# Reworking a minibinder against a bacterial DNA-binding response regulator

The starting design is a 64-residue helical minibinder that rests its first and third helices against a bacterial DNA-binding response regulator.

Target: MSARISVVIADDHPIVLDGLESVLRLAPDMEICARCVNGAEALDAVRAHQPDVLVLDIRMSRLDGFQILGEMRTGGSATRVVILSAALSDEDVLAALRLGARGIVPKEVAPEQVVEAIRSVHTGEQWVEPRISARLLGAAARGGDAGDAAEALTPREIELVKLVAAGLRNKEIAAKLSITEGTVKLHLHHIYRKLKVQSRVELALYERSRDRFSRE

Starting binder: SESWKEYGDRVFALIEGPMSPEALEVAERMLRAIEANPDSFPKSEYEPMVEALREYIEEARRRQ

Structure prediction before any mutation:
């Protein structure tokens, strides 16, 4: 009963869709439900198929990917989004993450990273390409507001923040704390709200910043 | 066991989705079921679920 990960792919360049299809068909744990050449088709396919993952080019014509992310958020979709796009600015990446994207993959990287990203987001993790992640950590050092919310974290939440900052994935955190991955996700949801951070990258930066100033 | 171990994921899926009258009803039913059977969950699983559902319900009611 290992259900395959259902995937919709959306890009206004058919040759990109052909390439994605070729790569994903080699992954036995994945099934492509639809291929879409514009945003309207992508939204229709998500509604019709309720896929586990949407692979989405943020820069499609007519209905760009940011609008699609926004509509999926307000429309009640449980589908998780992996952004696959060229020329991603840090501003674009942060905006996509704020709108609920879980994966960020530039088109310039090896195709197997798309497969890795899909698997990661399907389990509830965020996947941001490592060079983008490193760049965002430098940029986010200036943006966080760590105010009174940090003082409201429970002892368990503090422990989770440290494990996230150390680079552990949800499954590893769950094992280390002897709790379910679902509960790790619930803790992270709460932590994000309390600290007013919007991504795993911002959380990791928040903890490193706070730890340095706290001097334990 | 599939009993309590899947509840965290089910709660997360609910609160990750958008708010709706239907989602609020589901959240309220889940909260009642969990609170009616507190001994069915380890404390470390129970508290995060209840807190998440209560917060979700409060926000959903505020938006009405």
């Amino acid at each position: 009963m290992s259900a395959r990960i259902s995937v919709v792919i959306a890009d206004d360049h058919p040759i990109v869709l052909d390439g994605l299809e070729s790569v994903l068909r080699l992954a036995p744990d994945m099934e492509i439900c639809a291929r879409c050449v514009n945003g309207a088709e992508a939204l229709d396919a998500v509604r019709a198929h309720q896929p586990d993952v949407l692979v989405l080019d943020i820069r499609m014509s007519r209905l760009d990917g940011f609008q699609i992310l926004g509509e999926m958020r307000t429309g009640g979709s449980a589908t998780r989004v992996v952004i696959l796009s060229a020329a991603l600015s840090d501003e674009d990446v942060l905006a996509a993450l704020r709108l609920g994207a879980r994966g960020i993959v530039p088109k310039e990287v090896a195709p197997e990273q798309v497969v890795e990203a899909i698997r990661s987001v399907h389990t509830g993790e965020q996947w941001v390409e490592p060079r983008i992640s490193a760049r965002l950590l430098g940029a986010a050092a200036r943006g966080g507001d760590a105010g009174d919310a940090a003082e409201a974290l429970t002892p368990r939440e503090i422990e989770l923040v440290k494990l996230v900052a150390a680079g552990l994935r949800n499954k590893e955190i769950a094992a280390k704390l002897s709790i379910t991955e679902g509960t790790v996700k619930l803790h992270l949801h709460h932590i994000y709200r309390k600290l007013k951070v919007q991504s795993r990258v911002e959380l990791a930066l928040y903890e490193r910043s706070r730890d340095r100033f706290s001097r334990e | 066991s599939e009993s309590w171990k899947e509840y965290g994921d089910r709660v997360f899926a609910l609160i990750e989705g958008p708010m709706s009258p239907e989602a609020l009803e589901v959240a309220e039913r889940m909260l009642r079921a969990i609170e009616a059977n507190p001994d069915s969950f380890p404390k470390s699983e129970y508290e995060p679920m209840v807190e998440a559902l209560r917060e979700y319900i409060e926000e959903a009611r505020r938006r009405q």

All structures and effects here come from a model's assessment of the interface, so they are computed rather than measured. Residues numbered up to 64 below are the binder's, and higher numbers are the target's.

On helix 1, K5 lies against target T180, V11 and F12 cover L186, and I15 meets H189. D9 forms a salt bridge with K185, as does E16 with R80 and R102. On helix 3, E45 hydrogen-bonds to T180 and T183, P48 sits against T183 and H187, M49 meets L186, E51 leans on H190, and E55 pairs with R193. Each step makes several swaps in the template, meaning the best design so far.

## Step 1: V11I, F12W, S44P

With V11I, F12W and S44P, predicted affinity increases. I11 stays on target L186, the larger W12 ring extends its coverage to G182 and H189, and P44 settles against R156, which serine only grazed. The binder also shifts: D9 trades its K185 salt bridge for a hydrogen bond to T180, K5 reaches the S178 backbone, and I15 leaves H189. Broader packing may explain the gain, though no swap is isolated. This becomes the template.

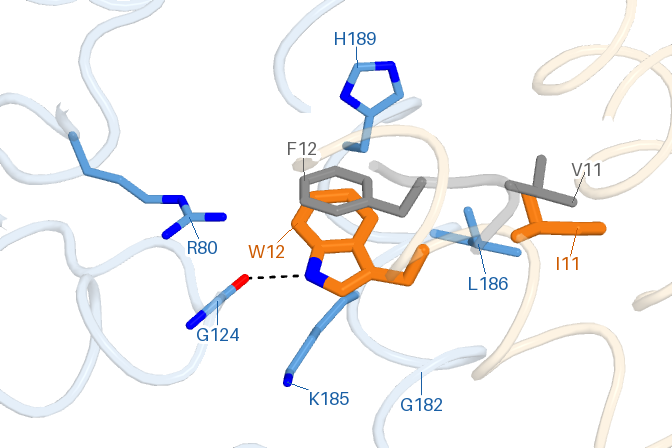
F12W and V11I near target G182, K185, L186 and H189, with old side chains gray, new ones orange and target residues blue. The close-ups each come from a single predicted structure, whose polar contacts are dashed; only those that persist from model to model count as bonds in the text.

## Step 2: G8A, P48H

G8A with P48H scores far below the template, and the model cannot place the binder reliably. G8 lies close to target T180, G182, T183 and L186, so even a methyl group may crowd it. Histidine may also fit poorly where P48 meets H187 and H190. Neither swap is kept.

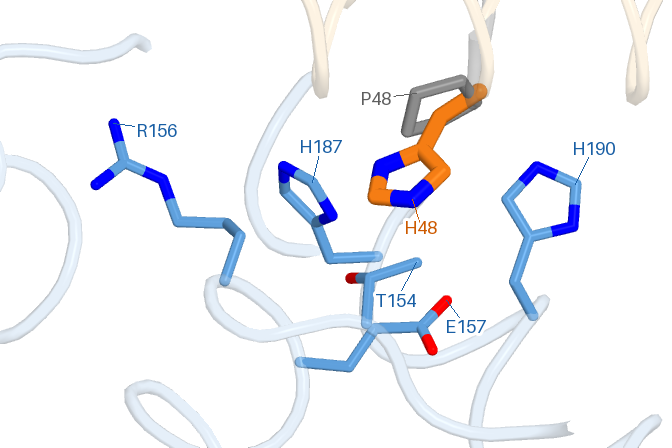
P48H overlaid on the template's pose, near target R156, H187 and H190.

## Step 3: P48V, A52S

The modelled interaction gets much stronger with P48V and A52S. V48 nestles among target L186, H187 and H190, a wider footprint than proline's. S52 adds a hydrogen bond to H190, which alanine hardly reached. A branched hydrophobe beside a small hydroxyl seems to suit this leucine and histidine surface, and both enter the template.

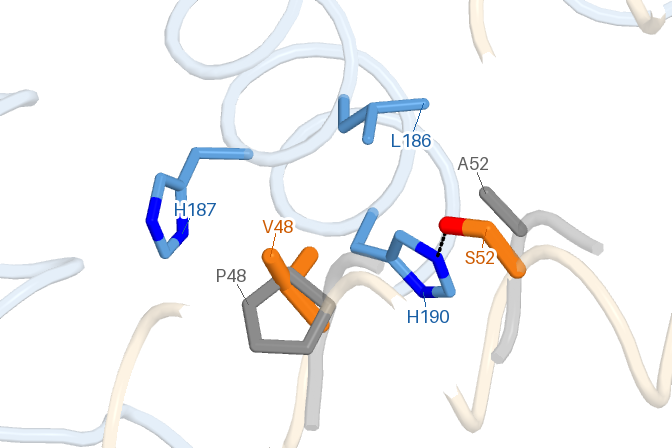
P48V and A52S with target L186, H187 and H190.

## Step 4: K5R, I15Y, E51L

The predicted effect of K5R, I15Y and E51L is positive. R5 keeps lysine's hydrogen bond to the target S178 backbone. Y15 reaches H189, which W12 gives up, and E16 loses its salt bridge to R80. L51 holds the H190 contact without a charge, which may help because E51 sits near the acidic E157 in the starting pose. All three are carried forward.

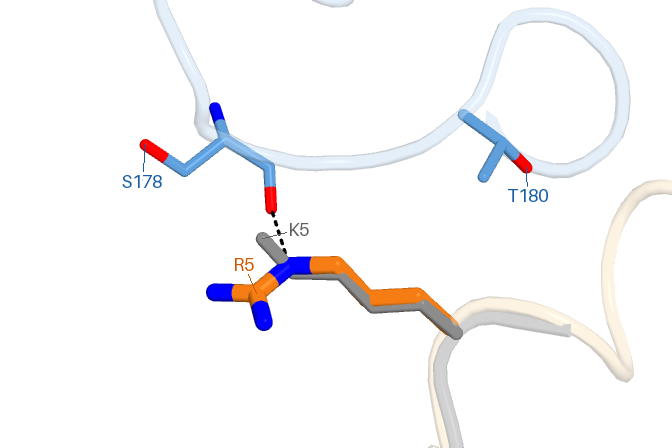
K5R beside target S178 and T180.

## Step 5: Y15I, P44S, S52A

Reverting through Y15I, P44S and S52A decreases predicted affinity. I15 falls short of target H189, although W12 regains it, and A52 cannot hydrogen-bond to H190. S44 still contacts R156, so the losses at 15 and 52 are the likelier cause. The template stays.

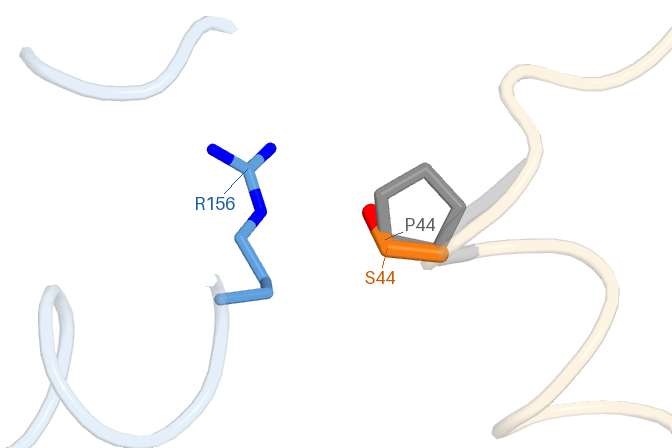
P44S beside target R156, with the earlier binder overlaid on the new pose.

## Step 6: R5N, W12E, P44Y

R5N, W12E and P44Y make the design much less likely to bind, by the model. N5 keeps the bond to target S178, Y44 spreads over T154, P155 and R156, and E12 gains a salt bridge with K185. However, position 12 no longer covers L186. The new contacts apparently cannot make up for losing a large ring on that hydrophobic side chain.

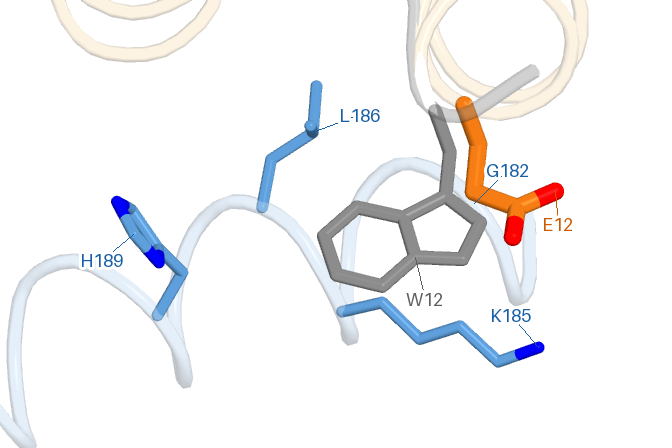
W12E with target G182, K185, L186 and H189.

## Step 7: V48K, E55P

V48K and E55P have a strongly negative predicted effect, leaving no dependable pose. Lysine brings a charge to valine's seat by target L186. Proline removes the R193 salt bridge and, lacking a backbone NH, may distort helix 3.

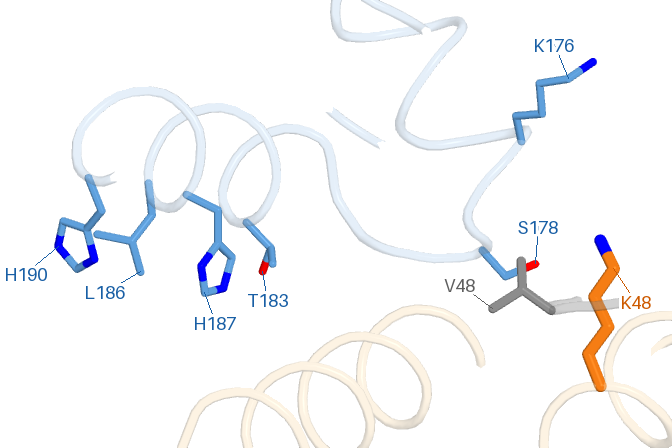
V48K near target T183, L186, H187 and H190.

## Step 8: D9A, E55L

Predicted affinity drops sharply with D9A and E55L, and the binder's placement becomes uncertain. In the template, D9 hydrogen-bonds to target T180 and the G182 backbone, while E55 pairs with R193. Nonpolar side chains can do neither job, so both helices probably lose an anchor.

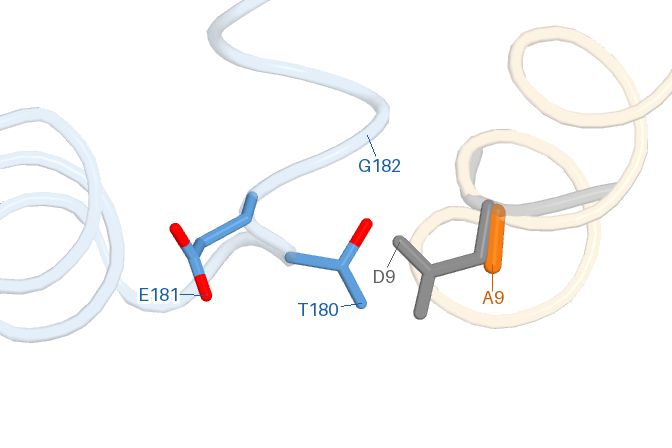
D9A superimposed on the template's pose, beside target T180, E181 and G182.

## Step 9: I11Y, E45D, E55D

The I11Y, E45D and E55D variant scores far below the template, with no settled binding mode. The template's E45 forms a salt bridge with target R156, hydrogen-bonds to H187 and lies against I179. Aspartate keeps the charge but may be too short, here or at 55. Tyrosine could also be too bulky for I11's place on L186.

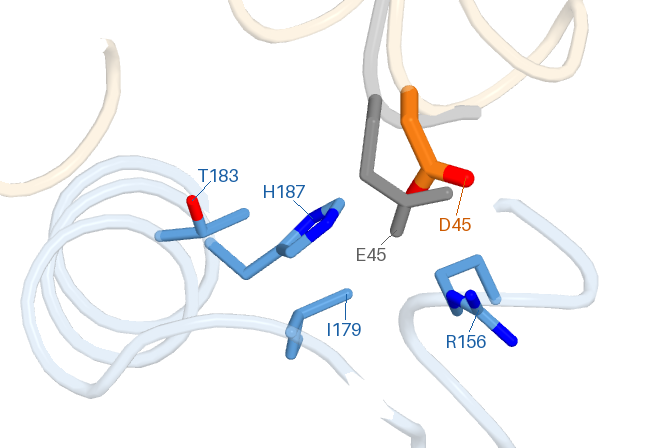
E45D laid onto the template's pose, among target R156, I179, T183 and H187.

## Step 10: D9N, E45K, M49Y

With D9N, E45K and M49Y, the modelled interaction gets much weaker. No trustworthy pose emerges, but lysine at 45 would face the like charge of target R156. N9 gives up the charge near the G182 backbone, and Y49 adds bulk where methionine only brushes T183 and L186. Any of these could contribute.

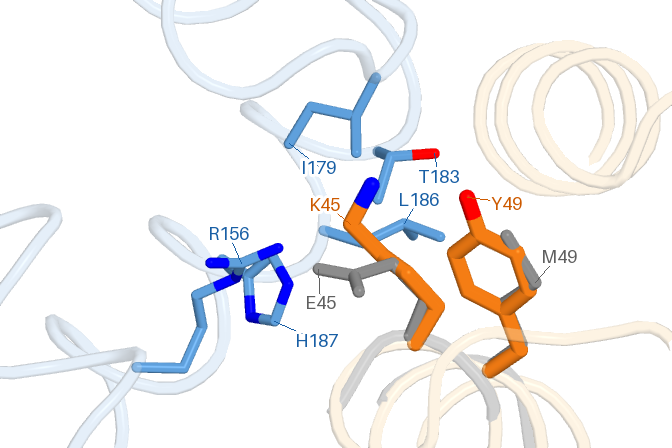
E45K and M49Y overlaid on the template's pose, near target R156, T183, L186 and H187.

## Step 11: V48L, M49F, S52M

V48L, M49F and S52M leave the design less likely to bind, by the model. L48 keeps valine's partners, F49 presses against target T183 and L186, and M52 touches L186 and H189 but loses serine's hydrogen bond to H190. As in step 5, losing that bond accompanies a decline, which suggests it is worth more than added hydrophobic bulk.

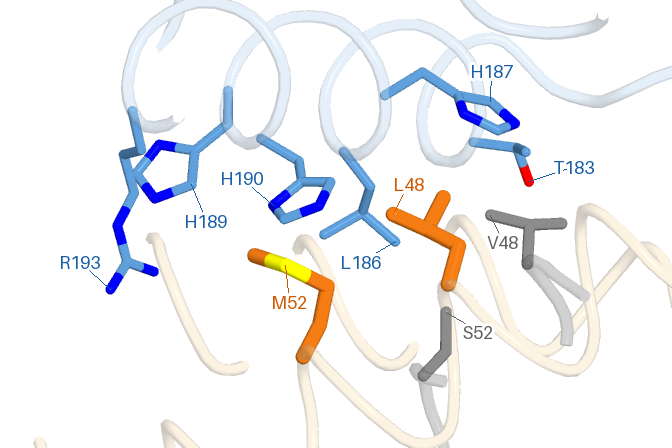
V48L and S52M with target L186, H187, H189 and H190.

## Step 12: G8R, E16Q, P44S

The predicted effect of G8R, E16Q and P44S is strongly negative, and the model finds no convincing arrangement. E16 has no steady partner in the template, and S44 is compatible with docking in step 5. That points to R8, which probably cannot fit where glycine approaches the target.

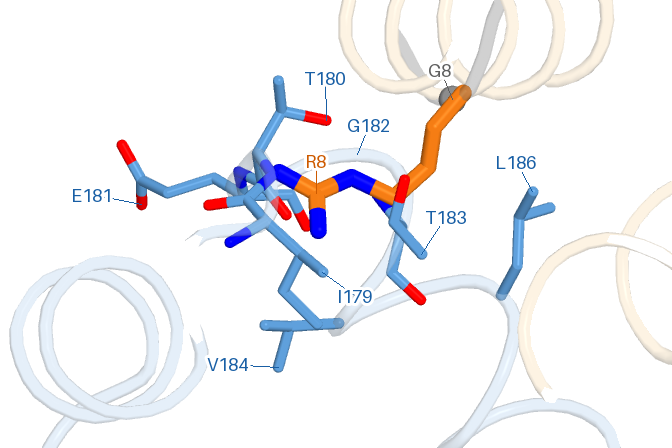
G8R placed on the template's pose, by target T180, G182, T183 and L186.

## Step 13: D9L, Y15I, E45Q

D9L, Y15I and E45Q greatly decrease predicted affinity, and the pose is unresolved. Leucine cannot make D9's hydrogen bonds, glutamine cannot form the salt bridge to target R156, and isoleucine likely gives up H189. Since I15 appears in designs that do dock, the lost acids are the main suspects.

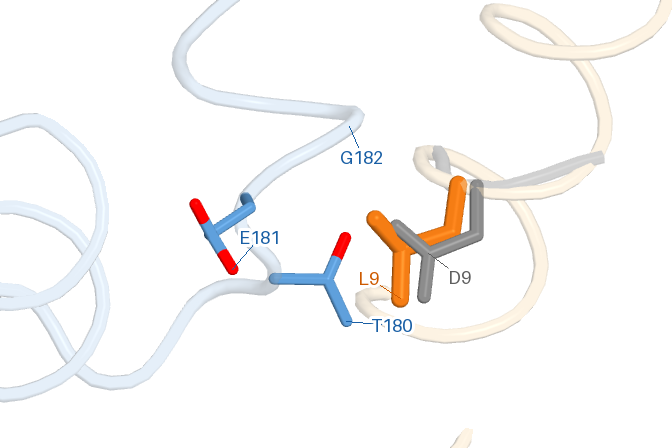
D9L overlaid on the template's pose, next to target T180, E181 and G182.

## Step 14: R5K, D9R, E55I

R5K, D9R and E55I together score far below the template and yield no reliable complex. Lysine at 5 bonds to target S178 in earlier templates, so it is probably tolerated. More likely, the trouble is a long cation in D9's place by T180, the loss of E55's pairing with R193, or both.

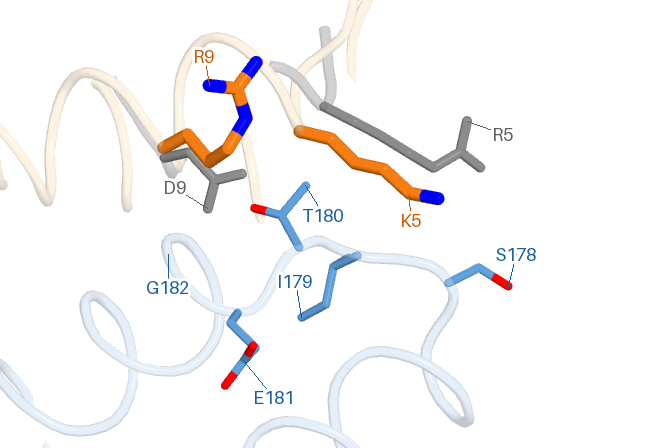
R5K and D9R superimposed on the template's pose, along target S178 through G182.

## Step 15: R5Y, G8Y, W12G

The modelled interaction weakens greatly with R5Y, G8Y and W12G, and the binder has no clear position. Glycine strips away the ring covering target G182, K185 and L186, while Y8 puts a ring where there seems to be no room. What Y5 does near S178 cannot be separated out.

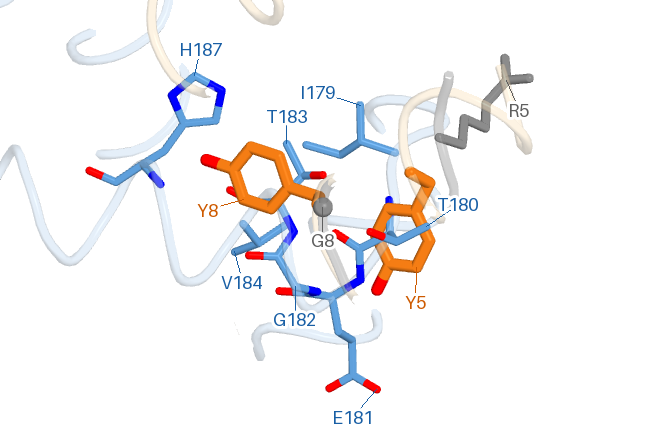
R5Y and G8Y laid onto the template's pose, near target I179, T180, G182 and T183.

## Step 16: G8E, D9T, Y15H

After G8E, D9T and Y15H, the design is far less likely to bind, by the model, and its docking is uncertain. E8 would push a charge into a close approach, and T9 lacks the carboxylate that engages target T180 and G182. H15 offers H189 a smaller ring, with unknown effect.

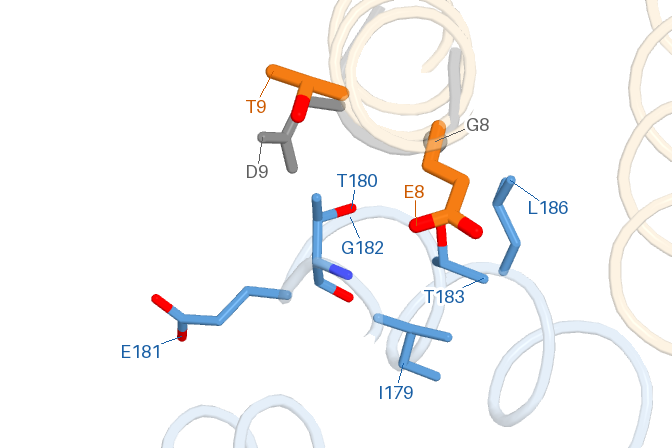
G8E and D9T overlaid on the template's pose, near target T180, E181, G182 and T183.

## Step 17: R5P, V48M, E55K

Predicted affinity falls steeply with R5P, V48M and E55K, and no credible pose remains. K55 would turn attraction to target R193 into repulsion. Proline may disturb helix 1 near S178, and the longer methionine may fit valine's site less neatly.

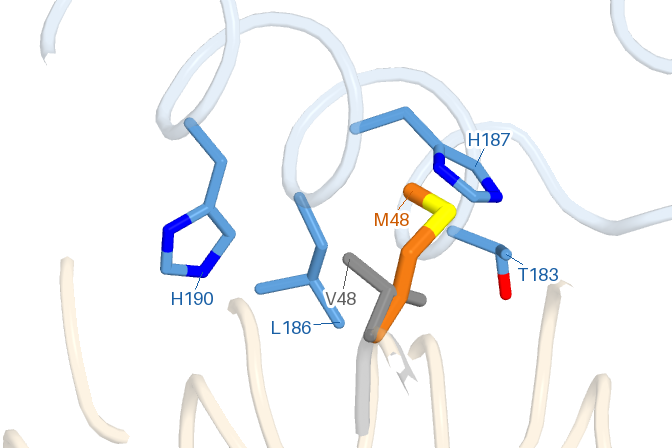
V48M placed on the template's pose, among target T183, L186, H187 and H190.

## The final design and what this target wants

The best design is the template from step 4, which scores far above the start and has a confidently predicted interface. It carries K5R, V11I, F12W, I15Y, S44P, P48V, E51L and A52S.

Final binder: SESWREYGDRIWALYEGPMSPEALEVAERMLRAIEANPDSFPKPEYEVMVLSLREYIEEARRRQ

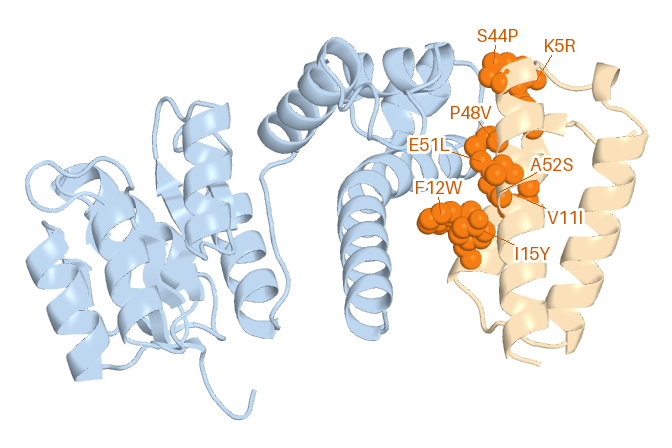
The final complex, with the target pale blue, the binder pale orange and side chains that differ from the start as orange spheres.

The predictions favor a hydrophobic center around target L186, built from I11, a large aromatic at 12 and a compact, branched V48. Around it, they favor Y15 on H189, L51 on H190, and a small hydroxyl at 52 that hydrogen-bonds to H190. At the rim, W4 meets I179, R5 bonds to the S178 backbone and P44 touches R156, though other side chains at 5 and 44 make similar contacts.

The predictions also favor keeping the acidic anchors: D9 for T180 and the G182 backbone, E45 for R156 and H187, and E55 for R193. Position 8 appears to need glycine. Every variant that alters one of these four positions loses its pose, although always alongside other swaps, so their individual importance is inferred. By the model, the things to avoid are a side chain at 8, neutralizing, shortening or reversing those acids, removing the ring at 12, and trading the hydroxyl at 52 for bulk.